Interviewer: The target is the plasmid pRiA4b ORF-3-like protein from Acholeplasma hippikon.

Target sequence: MNFRLKIEMNNVEEIYPKGLYFVAILPVNITFLQLHKVIMACTNYQDYHQWDFNFNNEFEVKEINKFDLEMRENPFRPGTKFPDLLEAKDTVIKDFFTIMDRFIWISNISGTIQLY

Starting binder: MKIKVDGKEFEYEVFRDKDGKVEYIEIKVIVERPDGGKSELLLVVPEFDPDNTEEMEEVKKLVKKSYLELAKQFL

The two are predicted to dock like this:
Amino acid sequence: MNFRLKIEMNNVEEIYPKGLYFVAILPVNITFLQLHKVIMACTNYQDYHQWDFNFNNEFEVKEINKFDLEMRENPFRPGTKFPDLLEAKDTVIKDFFTIMDRFIWISNISGTIQLY
Amino acid sequence: MKIKVDGKEFEYEVFRDKDGKVEYIEIKVIVERPDGGKSELLLVVPEFDPDNTEEMEEVKKLVKKSYLELAKQFL
């Protein structure tokens, strides 16, 4: 079973006045790490910038680093509410697209991903 | 229409505006999975001129990069 995803790049109008998007038809059981690699392959950017997928500020899916954990343990501002943090290599996209039909991918550029 | 990259052919379609100017092309990059399903990308390249050698070479690089990633993930 496949998802059909539209990936629209944000803030690219200076280079692509009509916008830039691709359509991906991918297995529902891939991880968010795999999805990220597919997205990066479809772009001309060769950036090794940190990235994440954000679901309405409820979930953040990324390659979890030390700072992420430290911030949740000892927040700069007490009482800060953080989105739930999930490891991209271990999180399957099926679990999130059945709950939400769009979310934000963020790297050195950003995009909106939605079922299409 | 087809783009040839490293001996593989990739289908593309040209979409034009009212004046006949190329608005964008759509390129299909498809990998058949061992389970019989297909993983595919529809790459949209705006304002592409198929007669421009430099633009064609950049598109071929994009197609190759996309194909290799699909193959890596799904083959």

All structures and binding outcomes here are predicted from models of the complex, not measured.

What happens with arginine in place of the binder's Lys65?

Designer: Computed binding goes up, and this mutant becomes the parent sequence. On the binder's helix, lysine hydrogen-bonds to the backbone of target Met40 and Thr43. Arginine bonds to that of Ala41 and Thr43, still resting against Ala41, while binder Ser66 loses its bond there. Arginine's broad, hydrogen-donating tip may suit the carbonyls exposed where this target helix ends.

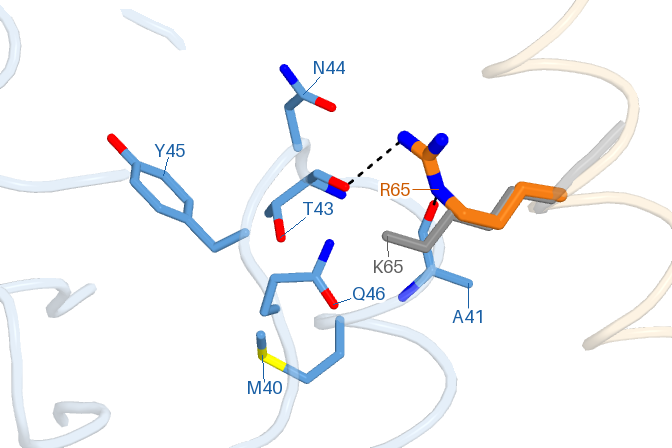
Arginine (orange) in place of Lys65 (gray), with target residues including Met40, Ala41 and Thr43 in blue. These views use one predicted model apiece and draw its polar contacts as dashes; the discussion ignores those that don't recur across predictions.

Interviewer: What about leucine in place of Phe74, further along that binder helix?

Designer: The modelled interface deteriorates. Phenylalanine covers target Leu26, Pro27 and Ile30, whereas leucine reaches only Pro27. This hydrophobic patch seems to need the larger ring, and Phe74 stays.

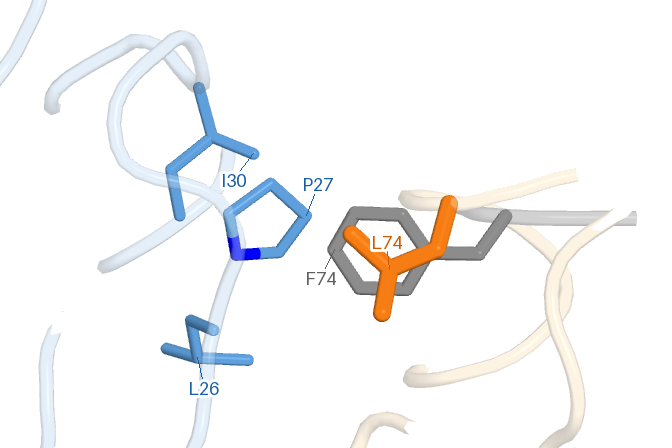
Leucine in place of Phe74, beside target Leu26, Pro27 and Ile30.

Interviewer: And next door, asparagine in place of Gln73?

Designer: That is predicted to diminish binding sharply. Glutamine lies against target Gln34 and hydrogen-bonds to it. With asparagine, only a bond from the binder's backbone remains. The amide is the same, so being a carbon shorter probably costs it the necessary reach.

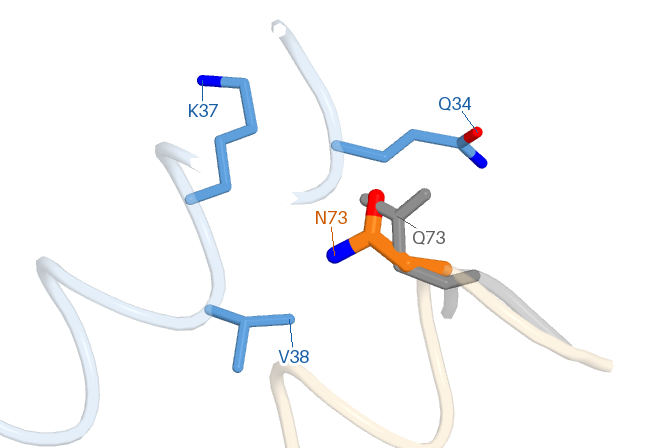
Asparagine in place of Gln73, near target Gln34, Lys37 and Val38.

Interviewer: How does lysine in place of the binder's Glu69 fare?

Designer: Computed binding goes down steeply. From the helix, glutamate lies across target Lys37, Val38 and Ala41. A positive charge might repel Lys37, but the mutant cannot be placed reliably on the target, so its contacts are unknown.

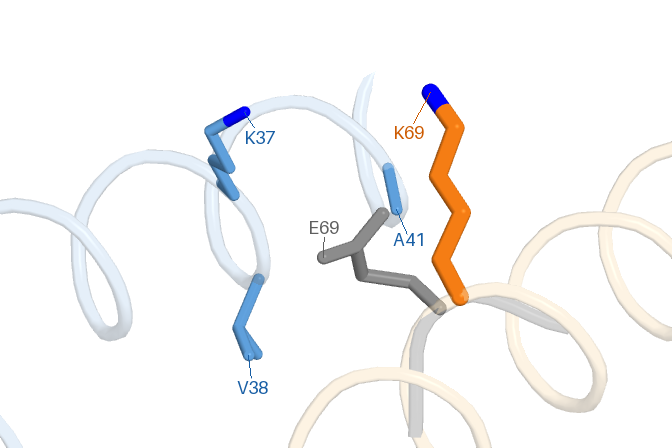
Lysine in place of Glu69, overlaid on the parent sequence's pose beside target Lys37, Val38 and Ala41.

Interviewer: What does phenylalanine in place of the binder's Gln73 do?

Designer: The modelled interface deteriorates badly, with no dependable bound arrangement. The ring cannot reproduce glutamine's side-chain hydrogen bond to target Gln34, and its bulk may also crowd the site.

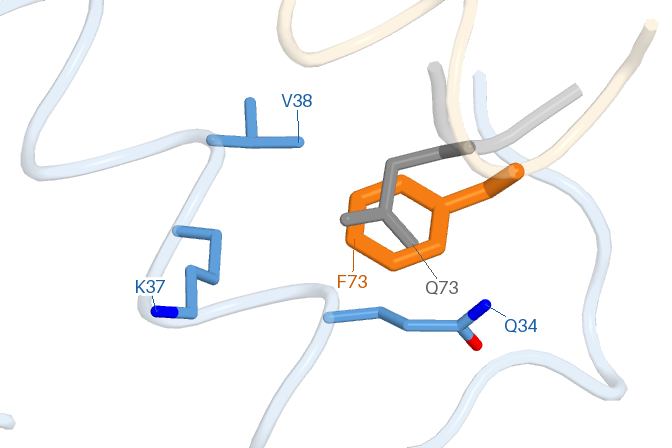
Phenylalanine in place of Gln73, with target Gln34, Lys37 and Val38.

Interviewer: Suppose the binder has tryptophan in place of Leu42, tyrosine in place of Val44, leucine in place of Pro46 and methionine in place of Glu47.

Designer: Computed binding is essentially unchanged, so the parent sequence stays. Along the binder strand that pairs with the target, tryptophan keeps the backbone bond and packing with target Val23 and adds contact with Arg4 and Ile25. Tyrosine still lies against target Tyr21 and gains a backbone bond to it. Leucine trades target Tyr16 and Leu20 for Lys18 and Gly19, bonding to the latter's backbone, while methionine, in a loop, grazes Lys18. The contacts don't explain why these additions bring no benefit.

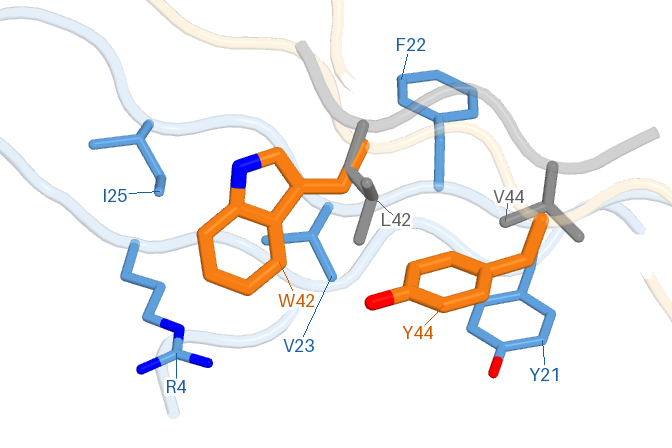
Tryptophan in place of Leu42 and tyrosine in place of Val44, near target Arg4, Tyr21, Val23 and Ile25.

Interviewer: And a single swap on that binder strand, glutamate in place of Pro46?

Designer: Computed binding goes down. Proline nestles against target Tyr16 and Leu20, while glutamate only brushes Lys18 and Gly19. It appears to give up hydrophobic packing without gaining a salt bridge to the lysine.

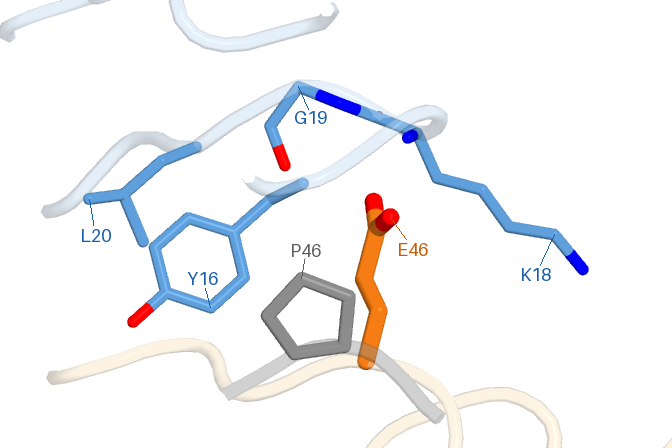
Glutamate in place of Pro46, beside target Tyr16, Lys18, Gly19 and Leu20.

Interviewer: What of a binder with threonine in place of Leu42, arginine in place of Glu47, phenylalanine in place of Arg65 and isoleucine in place of Leu70?

Designer: Together they are predicted to diminish binding greatly, and no trustworthy complex emerges. In the parent sequence, Leu42 contacts target Val23, Leu70 skims target Leu26 and Val38, and Glu47 has no steady partner. Losing Arg65's hydrogen bonds to the target backbone is a plausible cause, but no swap is isolated.

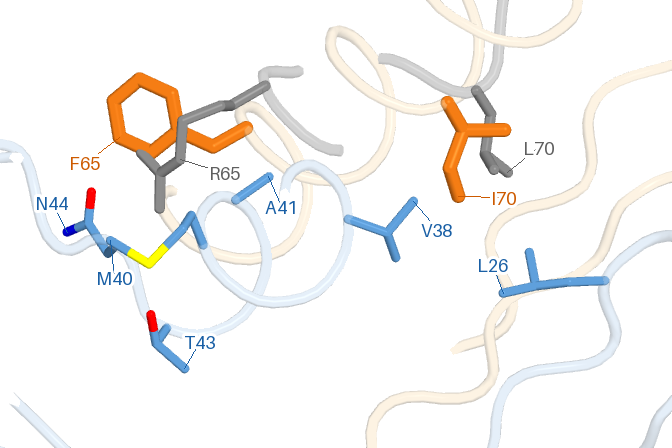
Phenylalanine in place of Arg65 and isoleucine in place of Leu70, with target Leu26, Val38, Ala41 and Thr43.

Interviewer: How about glutamate in place of the binder's Gly37, isoleucine in place of Leu42, alanine in place of Leu43 and lysine in place of Glu58?

Designer: The modelled interface improves, and all four swaps enter the parent sequence. On the helix, Glu58 has no steady partner, but lysine hydrogen-bonds to the backbone of target Ile15 and, through its own backbone, to Asn44. On the strand, alanine meets target Phe22 where leucine meets Cys42, isoleucine keeps only the backbone bond to Val23, and glutamate just grazes Asn2.

Elsewhere, binder Val44 gains a backbone bond to target Tyr21 and binder Leu62 reaches target Tyr16, though hydrogen bonds from binder Lys38 to target Asn2 and binder Arg65 to target Ala41 disappear. The smaller alanine may let the binder settle closer while lysine secures the helix, but the credit belongs to the set.

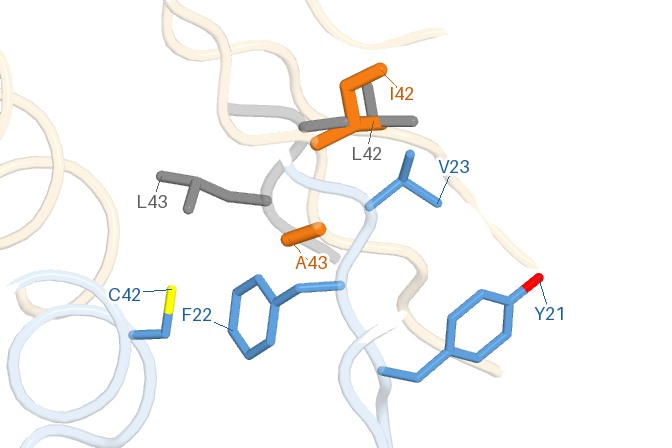
Isoleucine in place of Leu42 and alanine in place of Leu43, near target Tyr21, Phe22, Val23 and Cys42.

Interviewer: What follows from leucine in place of the binder's Gln73?

Designer: Computed binding goes down a long way. Leucine fits against target Ile30, Gln34 and Val38, but glutamine's hydrogen bonds to the side chain and backbone of Gln34 vanish. Binder Leu41 also loses touch with target Ala24 and Val38. Alongside asparagine and phenylalanine, this suggests the position needs both reach and a polar tip.

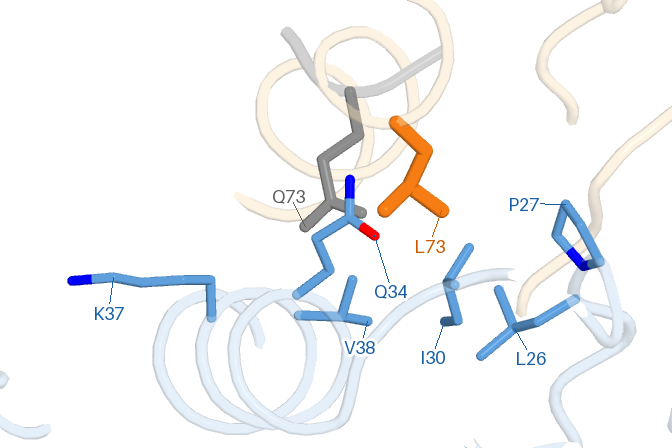
Leucine in place of Gln73, with target residues including Ile30, Gln34 and Val38.

Interviewer: Consider serine in place of the binder's Arg33, glutamate in place of Leu41, arginine in place of Val45 and phenylalanine in place of Glu55.

Designer: The modelled interface deteriorates severely, leaving the binder's position uncertain. In the parent sequence, Arg33, on a neighbouring strand, hydrogen-bonds to target Asn2 and leans on Pro27. Binder Glu55, on the helix, forms a salt bridge with target Lys18, and binder Val45 lightly touches target Leu20. Binder Leu41 sits among target Ala24, Val38 and Cys42, where burying a charge would probably be costly, though any of the swaps could contribute.

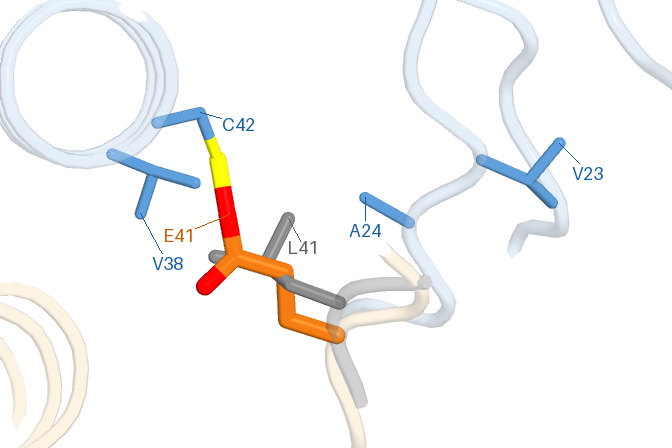
Glutamate in place of Leu41, with target Val23, Ala24, Val38 and Cys42.

Interviewer: What if the binder carries glutamate in place of Arg33, lysine in place of Pro46, phenylalanine in place of Leu62 and valine in place of Arg65?

Designer: This mutant is predicted to diminish binding heavily, and its contacts cannot be read with confidence. The parent sequence's Leu62 fits against target Tyr16, Phe22 and Cys42, where a ring might be too large. Valine cannot replace arginine's bonds, now to the backbone of target Met40, Asn44 and Tyr45. The other swaps could disturb contacts around target Asn2 and Leu20, so the cause remains open.

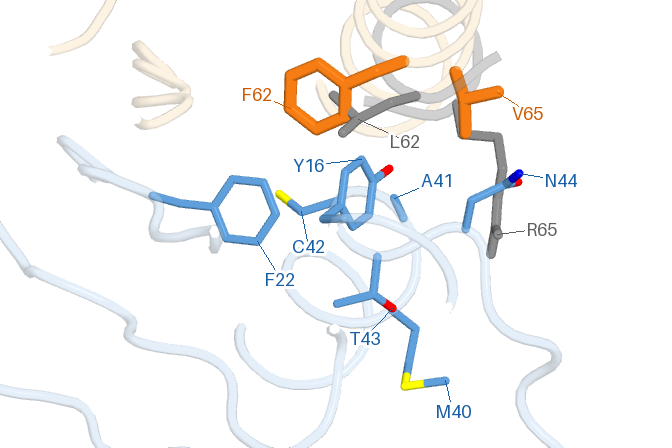
Phenylalanine in place of Leu62 and valine in place of Arg65, with target Tyr16, Phe22, Met40, Cys42 and Asn44.

Interviewer: And valine in place of the binder's Ile42?

Designer: Computed binding goes down. Both residues make the same backbone bond with target Val23, so the contacts don't account for the difference.

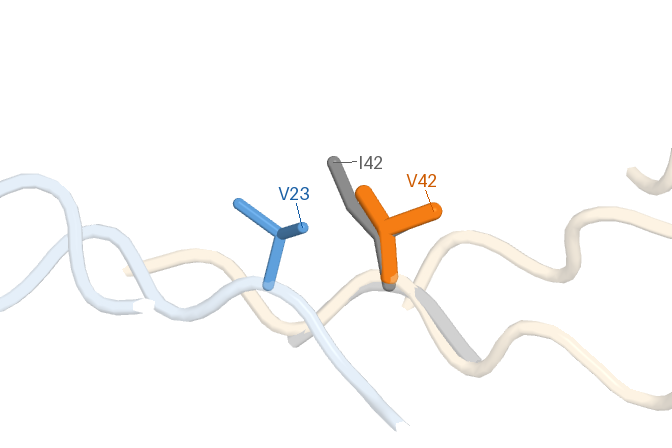
Valine in place of Ile42, beside target Val23.

Interviewer: How does the binder do with glutamine in place of Arg33, leucine in place of Ala43, aspartate in place of Glu69 and lysine in place of Phe74?

Designer: The modelled interface deteriorates greatly, with no convincing fit to inspect. Aspartate may be too short to span target Lys37, Val38 and Ala41, and lysine brings a charge to the hydrophobic patch around target Leu26. The binder's contacts with target Asn2 and Phe22 may change too, so these effects cannot be separated.

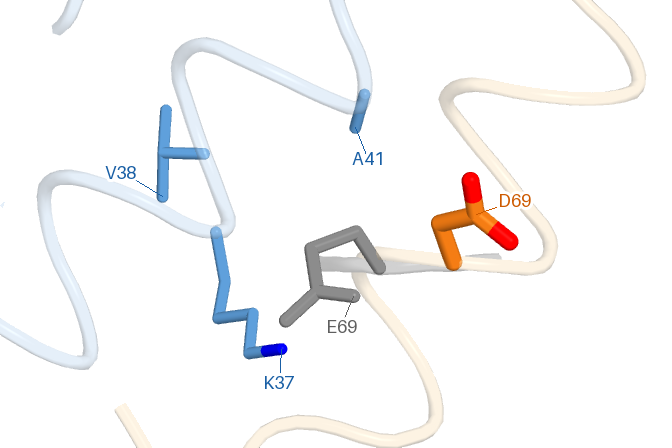
Aspartate in place of Glu69, with target Lys37, Val38 and Ala41.

Interviewer: Take methionine in place of the binder's Arg33, proline in place of Glu55, lysine in place of Arg65 and glycine in place of Gln73.

Designer: Computed binding goes down drastically, and how the mutant would sit is unclear. It loses the side chains that bond to target Asn2, Lys18 and Gln34, and reverses the earlier arginine swap. Proline and glycine could also destabilize the binder's helix. No single swap can be blamed.

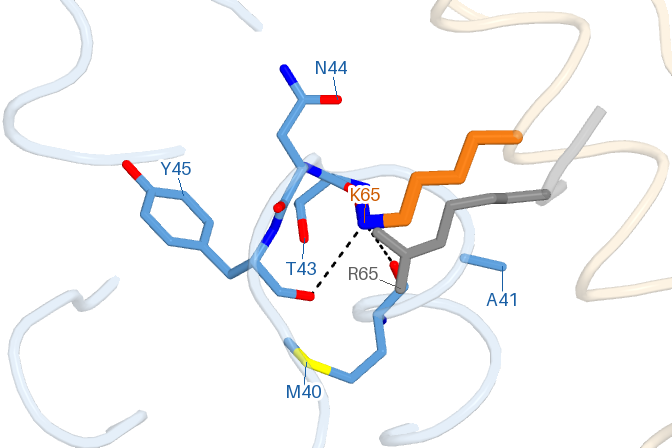
Lysine in place of Arg65, with target Met40, Ala41, Thr43, Asn44 and Tyr45.

Interviewer: What about isoleucine in place of the binder's Pro46?

Designer: Computed binding holds about level, so proline stays. Proline rests on target Gly19 and Leu20, whereas isoleucine contacts Lys18 and Gly19 and forms a backbone bond with Gly19. Unlike proline, it has a backbone amide hydrogen to donate, and the new bond may offset the lost Leu20 contact.

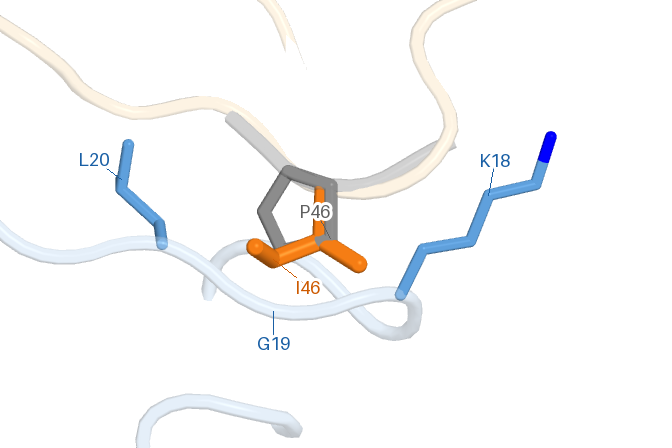
Isoleucine in place of Pro46, near target Lys18, Gly19 and Leu20.

Interviewer: Which design comes out best overall?

Designer: The one with glutamate in place of Gly37, isoleucine in place of Leu42, alanine in place of Leu43, lysine in place of Glu58 and arginine in place of Lys65. Together these swaps are predicted to boost binding greatly over the start, and the interface is modelled with confidence.

Its sequence is: MKIKVDGKEFEYEVFRDKDGKVEYIEIKVIVERPDGEKSELIAVVPEFDPDNTEEMEKVKKLVKRSYLELAKQFL

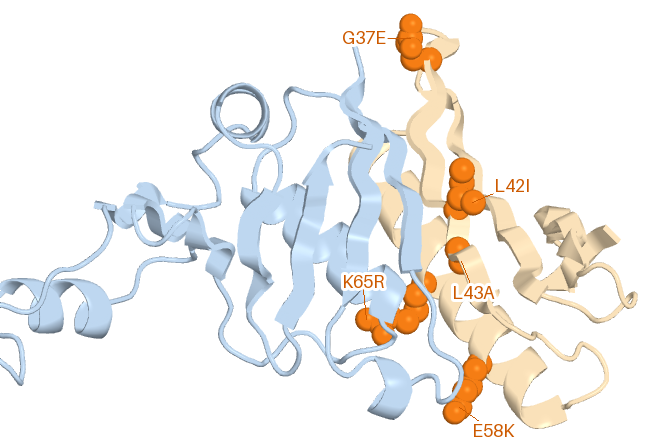
The whole final complex, with the target pale blue, the binder pale orange and the side chains that differ from the start as orange spheres.

Interviewer: So what does this target want from a binder?

Designer: The predictions favor a strand and a helix working together. Binder Glu40, Ile42 and Val44 pair backbone to backbone with target Ile25, Val23 and Tyr21. Hydrophobic Leu41, Leu62 and Phe74 on the binder cover nonpolar patches, and its Arg33 reaches target Asn2. Along the helix, the predictions favor arginine at 65 for bonding to the target backbone, glutamate at 69 beside target Lys37, and glutamine at 73 for target Gln34. The binder's small Ala43 and its Lys58 are supported only as part of a group.

They disfavor a shorter or nonpolar side chain at binder position 73, lysine at 69, leucine at 74, valine at 42 and glutamate at 46, although 46 tolerates isoleucine. A charge at 41 or a nonpolar residue at 65 also looks risky, on the weaker evidence of combined swaps.